Minibinder variants against a YcgL domain-containing protein

Target, a YcgL domain-containing protein from Cellvibrionaceae (possibly one domain of the full protein): MSNTEKRLVDIYRCKKKEGMYLYINHGEAIEQLPQALQKVFVKAEKAMSLLLHPQRKLANADVHKVMQDLNDVGYYLQLPPKAEVNQQIENAKMPLSNP

Starting binder, 74 residues: SYSRREIFNILVKFYIKNPGMFQQLINAAEDEDGPIIITVDGVTHTFGPKDFPKLKELAKIVMKIMKKLKKLNQ

Here is the predicted structure of the unmutated complex.
């Protein structure tokens, strides 16, 4: 039998960086996270809530890594797909400092 | 439970605001495990087992329509 433990998470859309999302345990608040994350997700809107379990296939994320991060640090930060942040003509202007 | 028209309208609004999460929604609907909860225009919608067949079908239709509309606007 596979692991069937389940966890409800809330997913917030970052307004500052398209394609960046923040996953937190349902019932917890962004205000409980490190201040740097709070500034990145200022006035963020909840996009969806989702029940996670080890067999669920997430788009653009590994559910095992998501659940591990939630257990370890209380959030999972999904970065934009590389193709969306690949700014070849923009690479001299504003490089990403943290992938 | 939600009608097909209601789900279609909710999905279009969700796609417009959260295009990056739409495939997540499709995957969750195909899994049919646990509620699917989405928030659009400050309104929270909860989809349960009775909604999953319609949700799966309509989400794929909405994604095809919205992607085709993007190509026509290029």
């Amino acid at each position: 039998m596979s692991n069937t433990e389940k966890r409800l998470v809330d997913i917030y859309r970052c307004k500052k960086k398209e394609g960046m999302y923040l996953y937190i345990n349902h019932g917890e608040a962004i205000e409980q996270l490190p201040q740097a994350l709070q500034k990145v997700f200022v006035k963020a809107e909840k996009a969806m809530s989702l029940l996670l379990h080890p067999q669920r296939k997430l788009a653009n994320a590994d559910v095992h890594k998501v659940m591990q991060d939630l257990n370890d640090v209380g959030y999972y930060l999904q970065l934009p797909p590389k193709a969306e942040v690949n700014q070849q003509i923009e690479n001299a202007k504003m490089p990403l400092s943290n992938p | 439970s939600y009608s097909r028209r209601e789900i279609f309208n909710i999905l279009v609004k969700f796609y417009i605001k959260n295009p990056g999460m739409f495939q997540q929604l499709i995957n969750a609907a195909e899994d049919e495990d646990g509620p699917i909860i989405i928030t659009v225009d400050g309104v929270t919608h909860t989809f349960g087992p009775k909604d999953f067949p319609k949700l799966k079908e309509l989400a794929k239709i909405v994604m095809k329509i919205m992607k085709k509309l993007k190509k026509l606007n290029q």

The site is a stretch of target β-sheet with its neighbouring loops. In the starting complex, the binder's first strand pairs with a target strand through backbone hydrogen bonds, binder I37 to target S49 and binder T39 to target A47. Beside this pairing, binder F14, M21, L25 and I38 gather around target M48, and M21 also reaches target I11 and Y21. The binder's second helix runs along the target loop from R56 to A59, while binder D31 and D33 form salt bridges with target R56 and K6, respectively.

All structures and binding outcomes described here are computed, and none has been measured. Each mutant is compared with the parent sequence, meaning the best design up to that point. Substitutions are always in the binder.

1. With A28K installed, the design is predicted to be a far inferior binder. Binder A28 sits in the second helix and only grazes target L50 and R56. The lysine mutant cannot be placed on the target with confidence, so it has no new contacts to interpret. A plausible reading is that a long, positively charged side chain has too little room here and is unwelcome next to target R56. The starting design remains the parent sequence.

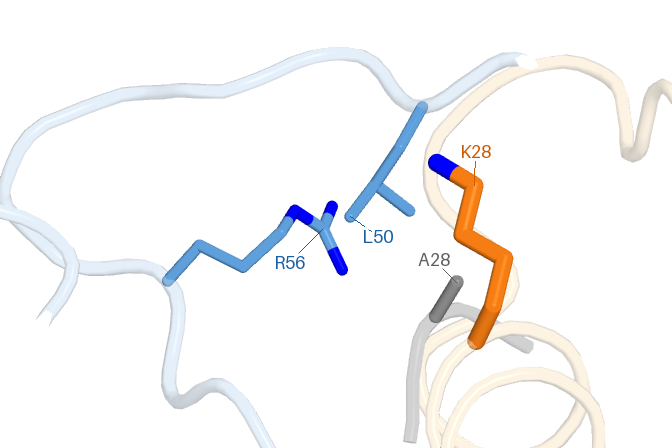
A28K beside target L50 and R56, with the old side chain in gray, the new one in orange and the target residues in blue. These views use one predicted model apiece and draw its polar contacts as dashes; the description keeps to bonds found in a majority of the models.

2. For T44E, predicted affinity goes up. Binder T44, in the second strand, makes no lasting contact with the target, whereas the glutamate forms a salt bridge with target K46. Its greater reach and negative charge probably account for the gain, by bringing an idle position into the interface. T44E is carried forward.

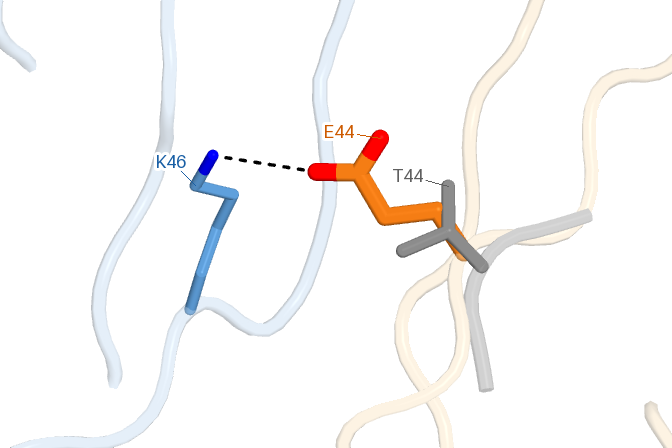
T44E with target K46.

3. The complex formed by the target and the binder bearing L25I is predicted to be tighter than with the parent sequence. Binder L25, in the second helix, rests against target M48. The isoleucine only brushes that methionine, but neighbouring binder Q24 now packs against it. Leucine and isoleucine are the same size and branch at different points, so the benefit may come from how the surrounding side chains settle, although the contacts alone do not establish this. L25I joins the parent sequence.

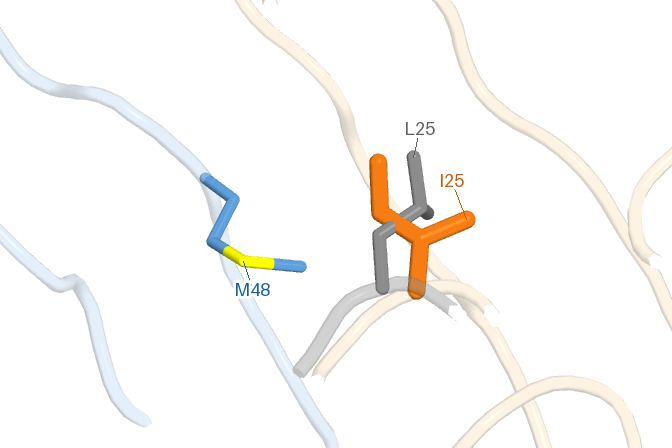
L25I with target M48.

4. Owing to G34S, the modelled complex weakens. Binder G34 lies in the loop between the second helix and the first strand, just within reach of target L51. The serine sits more fully against L51, and binder E32 gains a hydrogen bond to target H53 and packing against target R56. However, binder D31 gives up those same interactions, and binder Q24 loses its hydrogen bond to target Y23. Glycine allows backbone angles that other residues adopt poorly, so serine may reshape the loop at a net cost. G34 is kept.

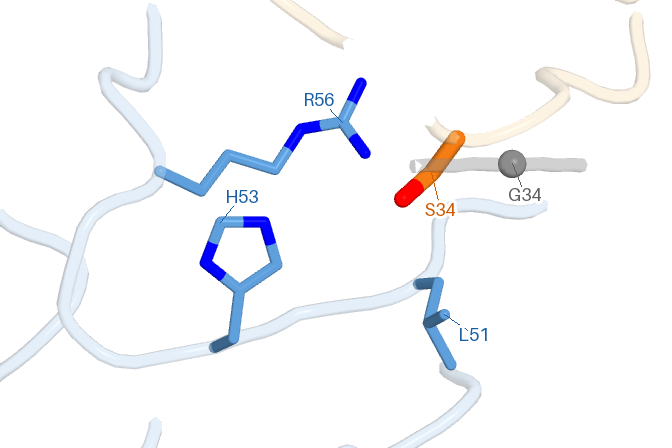
G34S with target L51, H53 and R56.

5. The T39V mutant is assessed next, and its predicted binding is stronger than that of the parent sequence. Binder position 39, in the first strand, keeps its backbone hydrogen bond to target A47, and the valine adds packing against target K46 and A47. Valine has nearly the shape of threonine, with a methyl group in place of the hydroxyl. It probably preserves the strand geometry while offering a better nonpolar match to the alanine and to the hydrocarbon part of the lysine. T39V is carried forward.

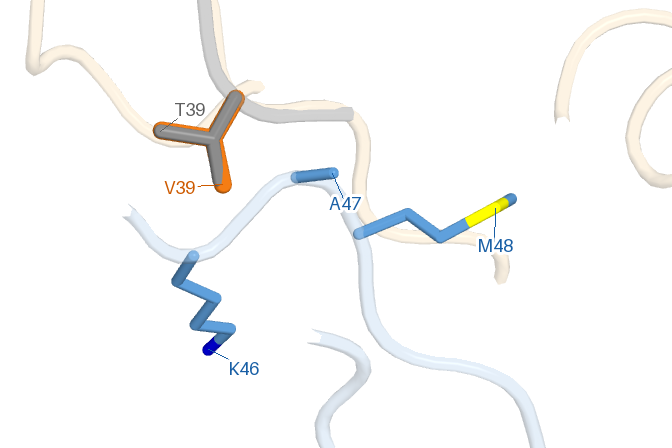
T39V with target K46, A47 and M48.

6. Against the target, M21S is expected to make for a worse binder. From the second helix, binder M21 spreads across a hydrophobic patch formed by target I11, Y21, Y23 and M48. The serine retains only the contact with Y21. A long, flexible, nonpolar side chain can follow such a surface, and the loss most likely reflects how much of it a short polar one leaves uncovered. M21 stays.

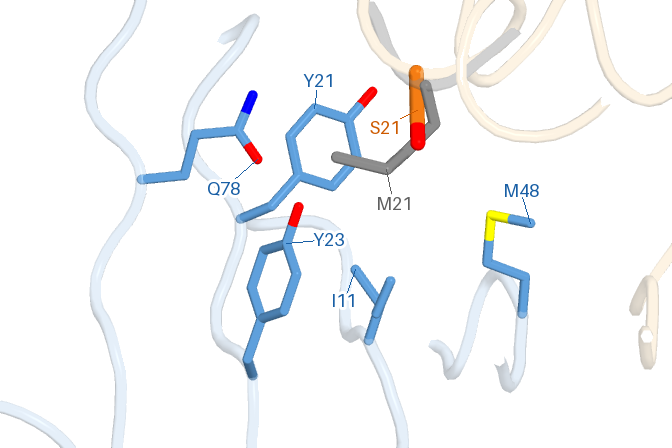
M21S with target I11, Y21, Y23, M48 and Q78.

7. With I65L installed, the design is predicted to be an equivalent binder. Binder position 65 is in the third helix, where neither isoleucine nor leucine makes a persistent contact with the target. A conservative exchange away from the site presumably leaves the binding surface as it is. The substitution is not adopted.

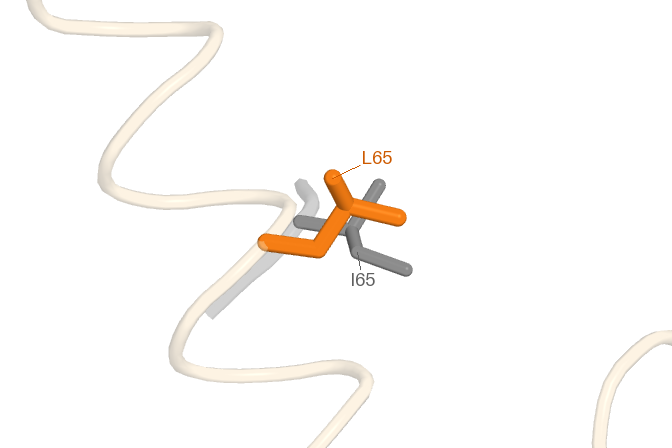
I65L, with no target residue near enough to be drawn.

8. For A28R, predicted affinity drops sharply. In place of the alanine's light contact with target L50 and R56, the arginine makes a hydrogen bond to the backbone of target K57. Meanwhile, target R56 loses both its salt bridge with binder D31 and its hydrogen bond with the backbone of binder D33. Taken with A28K, this suggests that a long cation at this point on the second helix disturbs the fit around R56. Both replacements are large and positive, so the effects of size and charge cannot be separated. The parent sequence keeps A28.

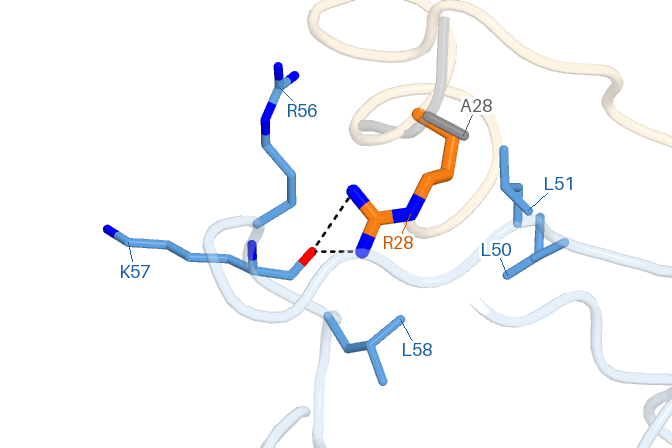
A28R with target L50, L51, R56, K57 and L58.

9. The modelled complex with the binder bearing I36R is likely no different in strength from that with the parent sequence. Binder I36, in the first strand, lies against target L50. The arginine instead lies against target L8 and L51 and makes a backbone hydrogen bond with target S49. Elsewhere, binder N18 gains a hydrogen bond to target Y21, and binder N27 gains packing against target K57. Binder D33 switches its salt bridge from target K6 to target R56, while R56 loses its packing with binder D31 and its hydrogen bond to the D33 backbone. These gains and losses appear to cancel, and I36 is retained.

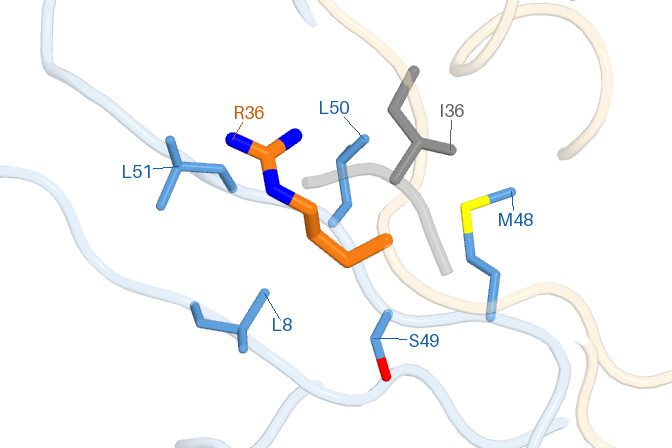
I36R with target L8, M48, S49, L50 and L51.

10. Owing to I38Y, the complex is predicted to weaken greatly. In the parent sequence, binder I38 of the first strand makes only glancing contact with target A47. The tyrosine presses against target M48, and binder N18 picks up a hydrogen bond to target R13. However, binder F14 and V39 both stop packing against target A47, and binder I36 no longer packs against target L50. The ring is probably too bulky for the space, making its own contact at the expense of its neighbours. I38 stays.

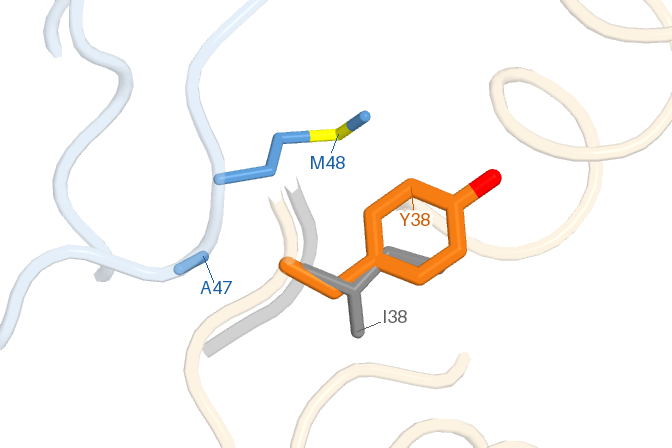
I38Y with target A47 and M48.

11. The mutant assessed here is F14P, and its computed binding is far weaker than that of the parent sequence. Binder F14 reaches from the first helix to cover target A47 and M48, whereas the proline holds no stable contact with the target. Binder I36 also loses its packing against target L50, and a new hydrogen bond from binder N18 to target R13 does not compensate. Proline lacks the backbone NH that a helix uses for hydrogen bonding, so distortion of the helix may add to the cost of removing the ring. The parent sequence is unchanged.

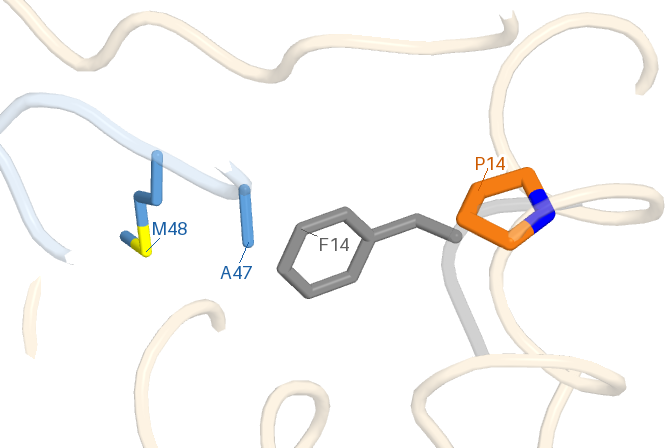
F14P with target A47 and M48.

12. Against the target, N18Y makes for a binder of about the same predicted strength. Binder N18, in the loop after the first helix, touches target Y21. The tyrosine keeps that contact and extends to target R13 and A47, and binder K17 no longer sits close to the like charge of R13. These changes look favorable, so the contacts do not explain the lack of improvement. N18Y is not carried forward.

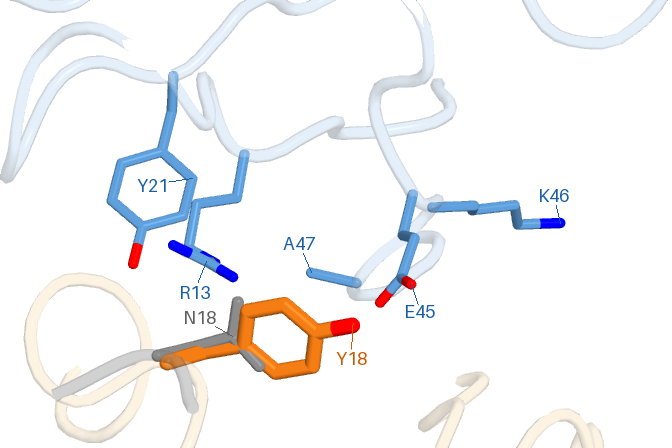
N18Y with target R13, Y21, E45, K46 and A47.

13. With V39L installed, the design is expected to prove a much poorer binder. Like the valine, the leucine packs against target K46 and A47 and holds the backbone hydrogen bond to A47. It also reaches target M48, and binder P35 gains contact with target L51. Nothing in these contacts accounts for so large a drop. One possibility is that this strand position suits compact β-branched residues such as threonine and valine, and that the longer leucine crowds the packing around target M48. V39 is kept.

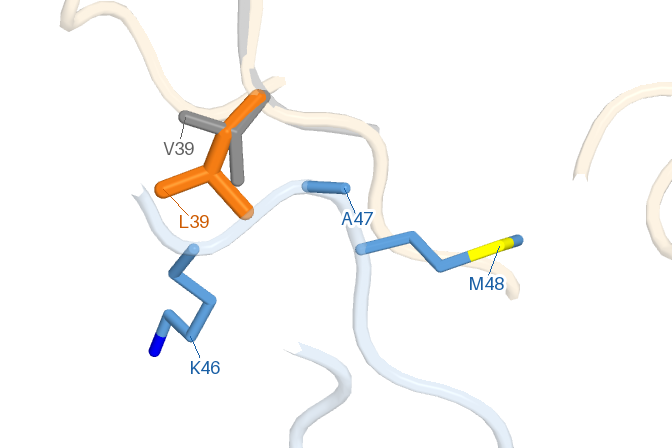
V39L with target K46, A47 and M48.

14. For I37V, predicted affinity is essentially flat. Either residue at this position in the binder's first strand packs against target S49 and pairs with it through the backbone. Valine is also β-branched and well suited to a strand, so the extra carbon of isoleucine seems to contribute little. The parent sequence retains I37.

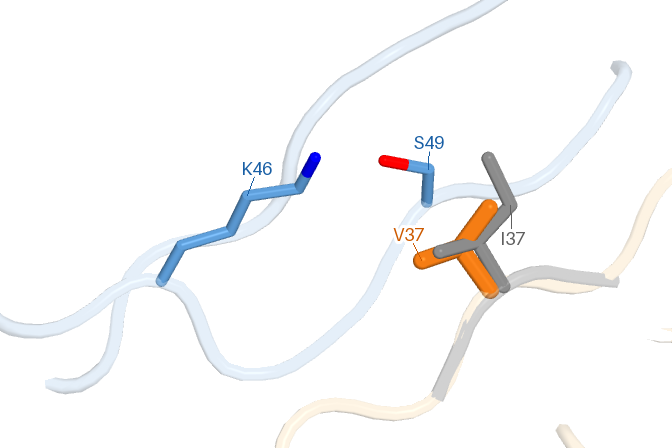
I37V with target K46 and S49.

15. The complex formed by the target and the binder bearing Q24D is computed to be tighter than with the parent sequence. Binder Q24, in the second helix, hydrogen bonds to target Y23 and to the backbone of target A59, and lies against target M48, L58 and A59. The shorter aspartate gives up Y23 and M48 but keeps the interactions with L58 and A59. In addition, the backbone of binder G20 forms a hydrogen bond to target N60. The smaller side chain may let the helix sit more snugly against this target loop, though its charge could also play a part. Q24D joins the parent sequence.

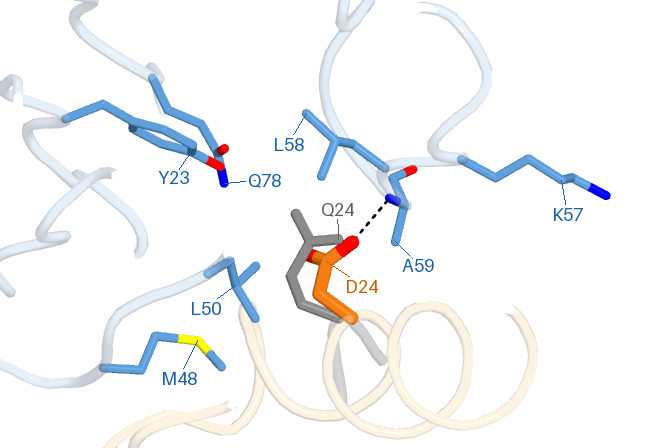
Q24D with target Y23, M48, L58, A59 and nearby residues.

16. Owing to F14Y, the predicted complex weakens. The tyrosine still packs against target A47 and adds a hydrogen bond to its backbone, but it loses the phenylalanine's contact with target M48. Binder M21 also comes off M48, while binder I25 moves against it. Satisfying the new hydroxyl may shift the ring and unsettle the hydrophobic cluster. This fits with F14P, in which binder position 14 likewise no longer covers target M48. F14 stays.

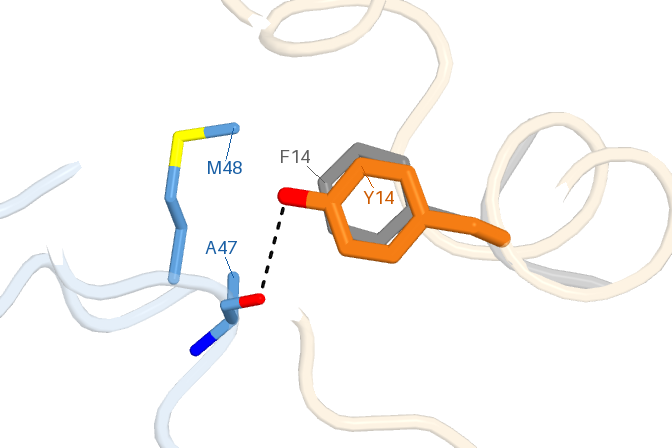
F14Y with target A47 and M48.

The best design of the series is Q24D+L25I+T39V+T44E. It is predicted to bind far better than the starting design, and its interface is modelled with confidence.

Final binder: SYSRREIFNILVKFYIKNPGMFQDIINAAEDEDGPIIIVVDGVEHTFGPKDFPKLKELAKIVMKIMKKLKKLNQ

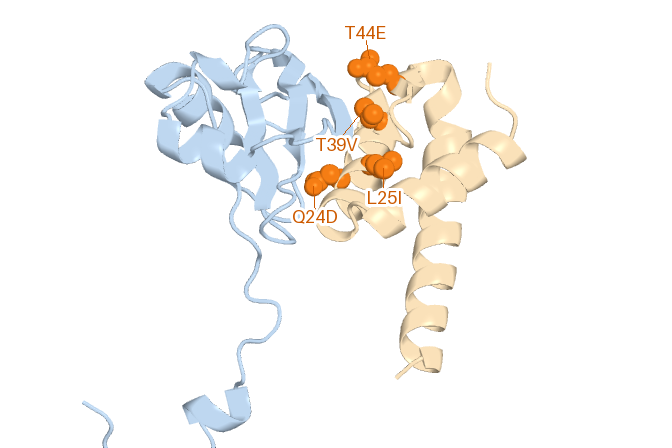
The whole final complex, with the target in pale blue, the binder in pale orange and the side chains that differ from the start as orange spheres.

The predictions favor a binder that pairs a strand with target A47 and S49 and surrounds target M48 with closely fitting nonpolar side chains. On the binder, that means phenylalanine at 14, a long hydrophobic residue such as methionine at 21, and isoleucine in preference to leucine at 25. The pairing strand does best with β-branched residues: isoleucine or valine at 37, isoleucine at 38 and valine at 39.

Around this core, the predictions favor acidic side chains facing the target's basic ones, with binder E44 opposite target K46, binder D31 opposite target R56 and binder D33 opposite target K6. Of these, only position 44 is tested directly. Aspartate is preferred to glutamine at binder position 24, next to target L58 and A59, and binder A28 and G34 are best left small. N18Y, I36R and I65L are tolerated without predicted benefit.

The substitutions to avoid most are a long cation at binder position 28, proline at 14, tyrosine at 38 and leucine at 39. Tyrosine at 14 and serine at 21 or 34 carry smaller predicted costs. Several of these make new contacts of their own, so a substitution is best judged by how well it preserves the packing and charge pairing around it.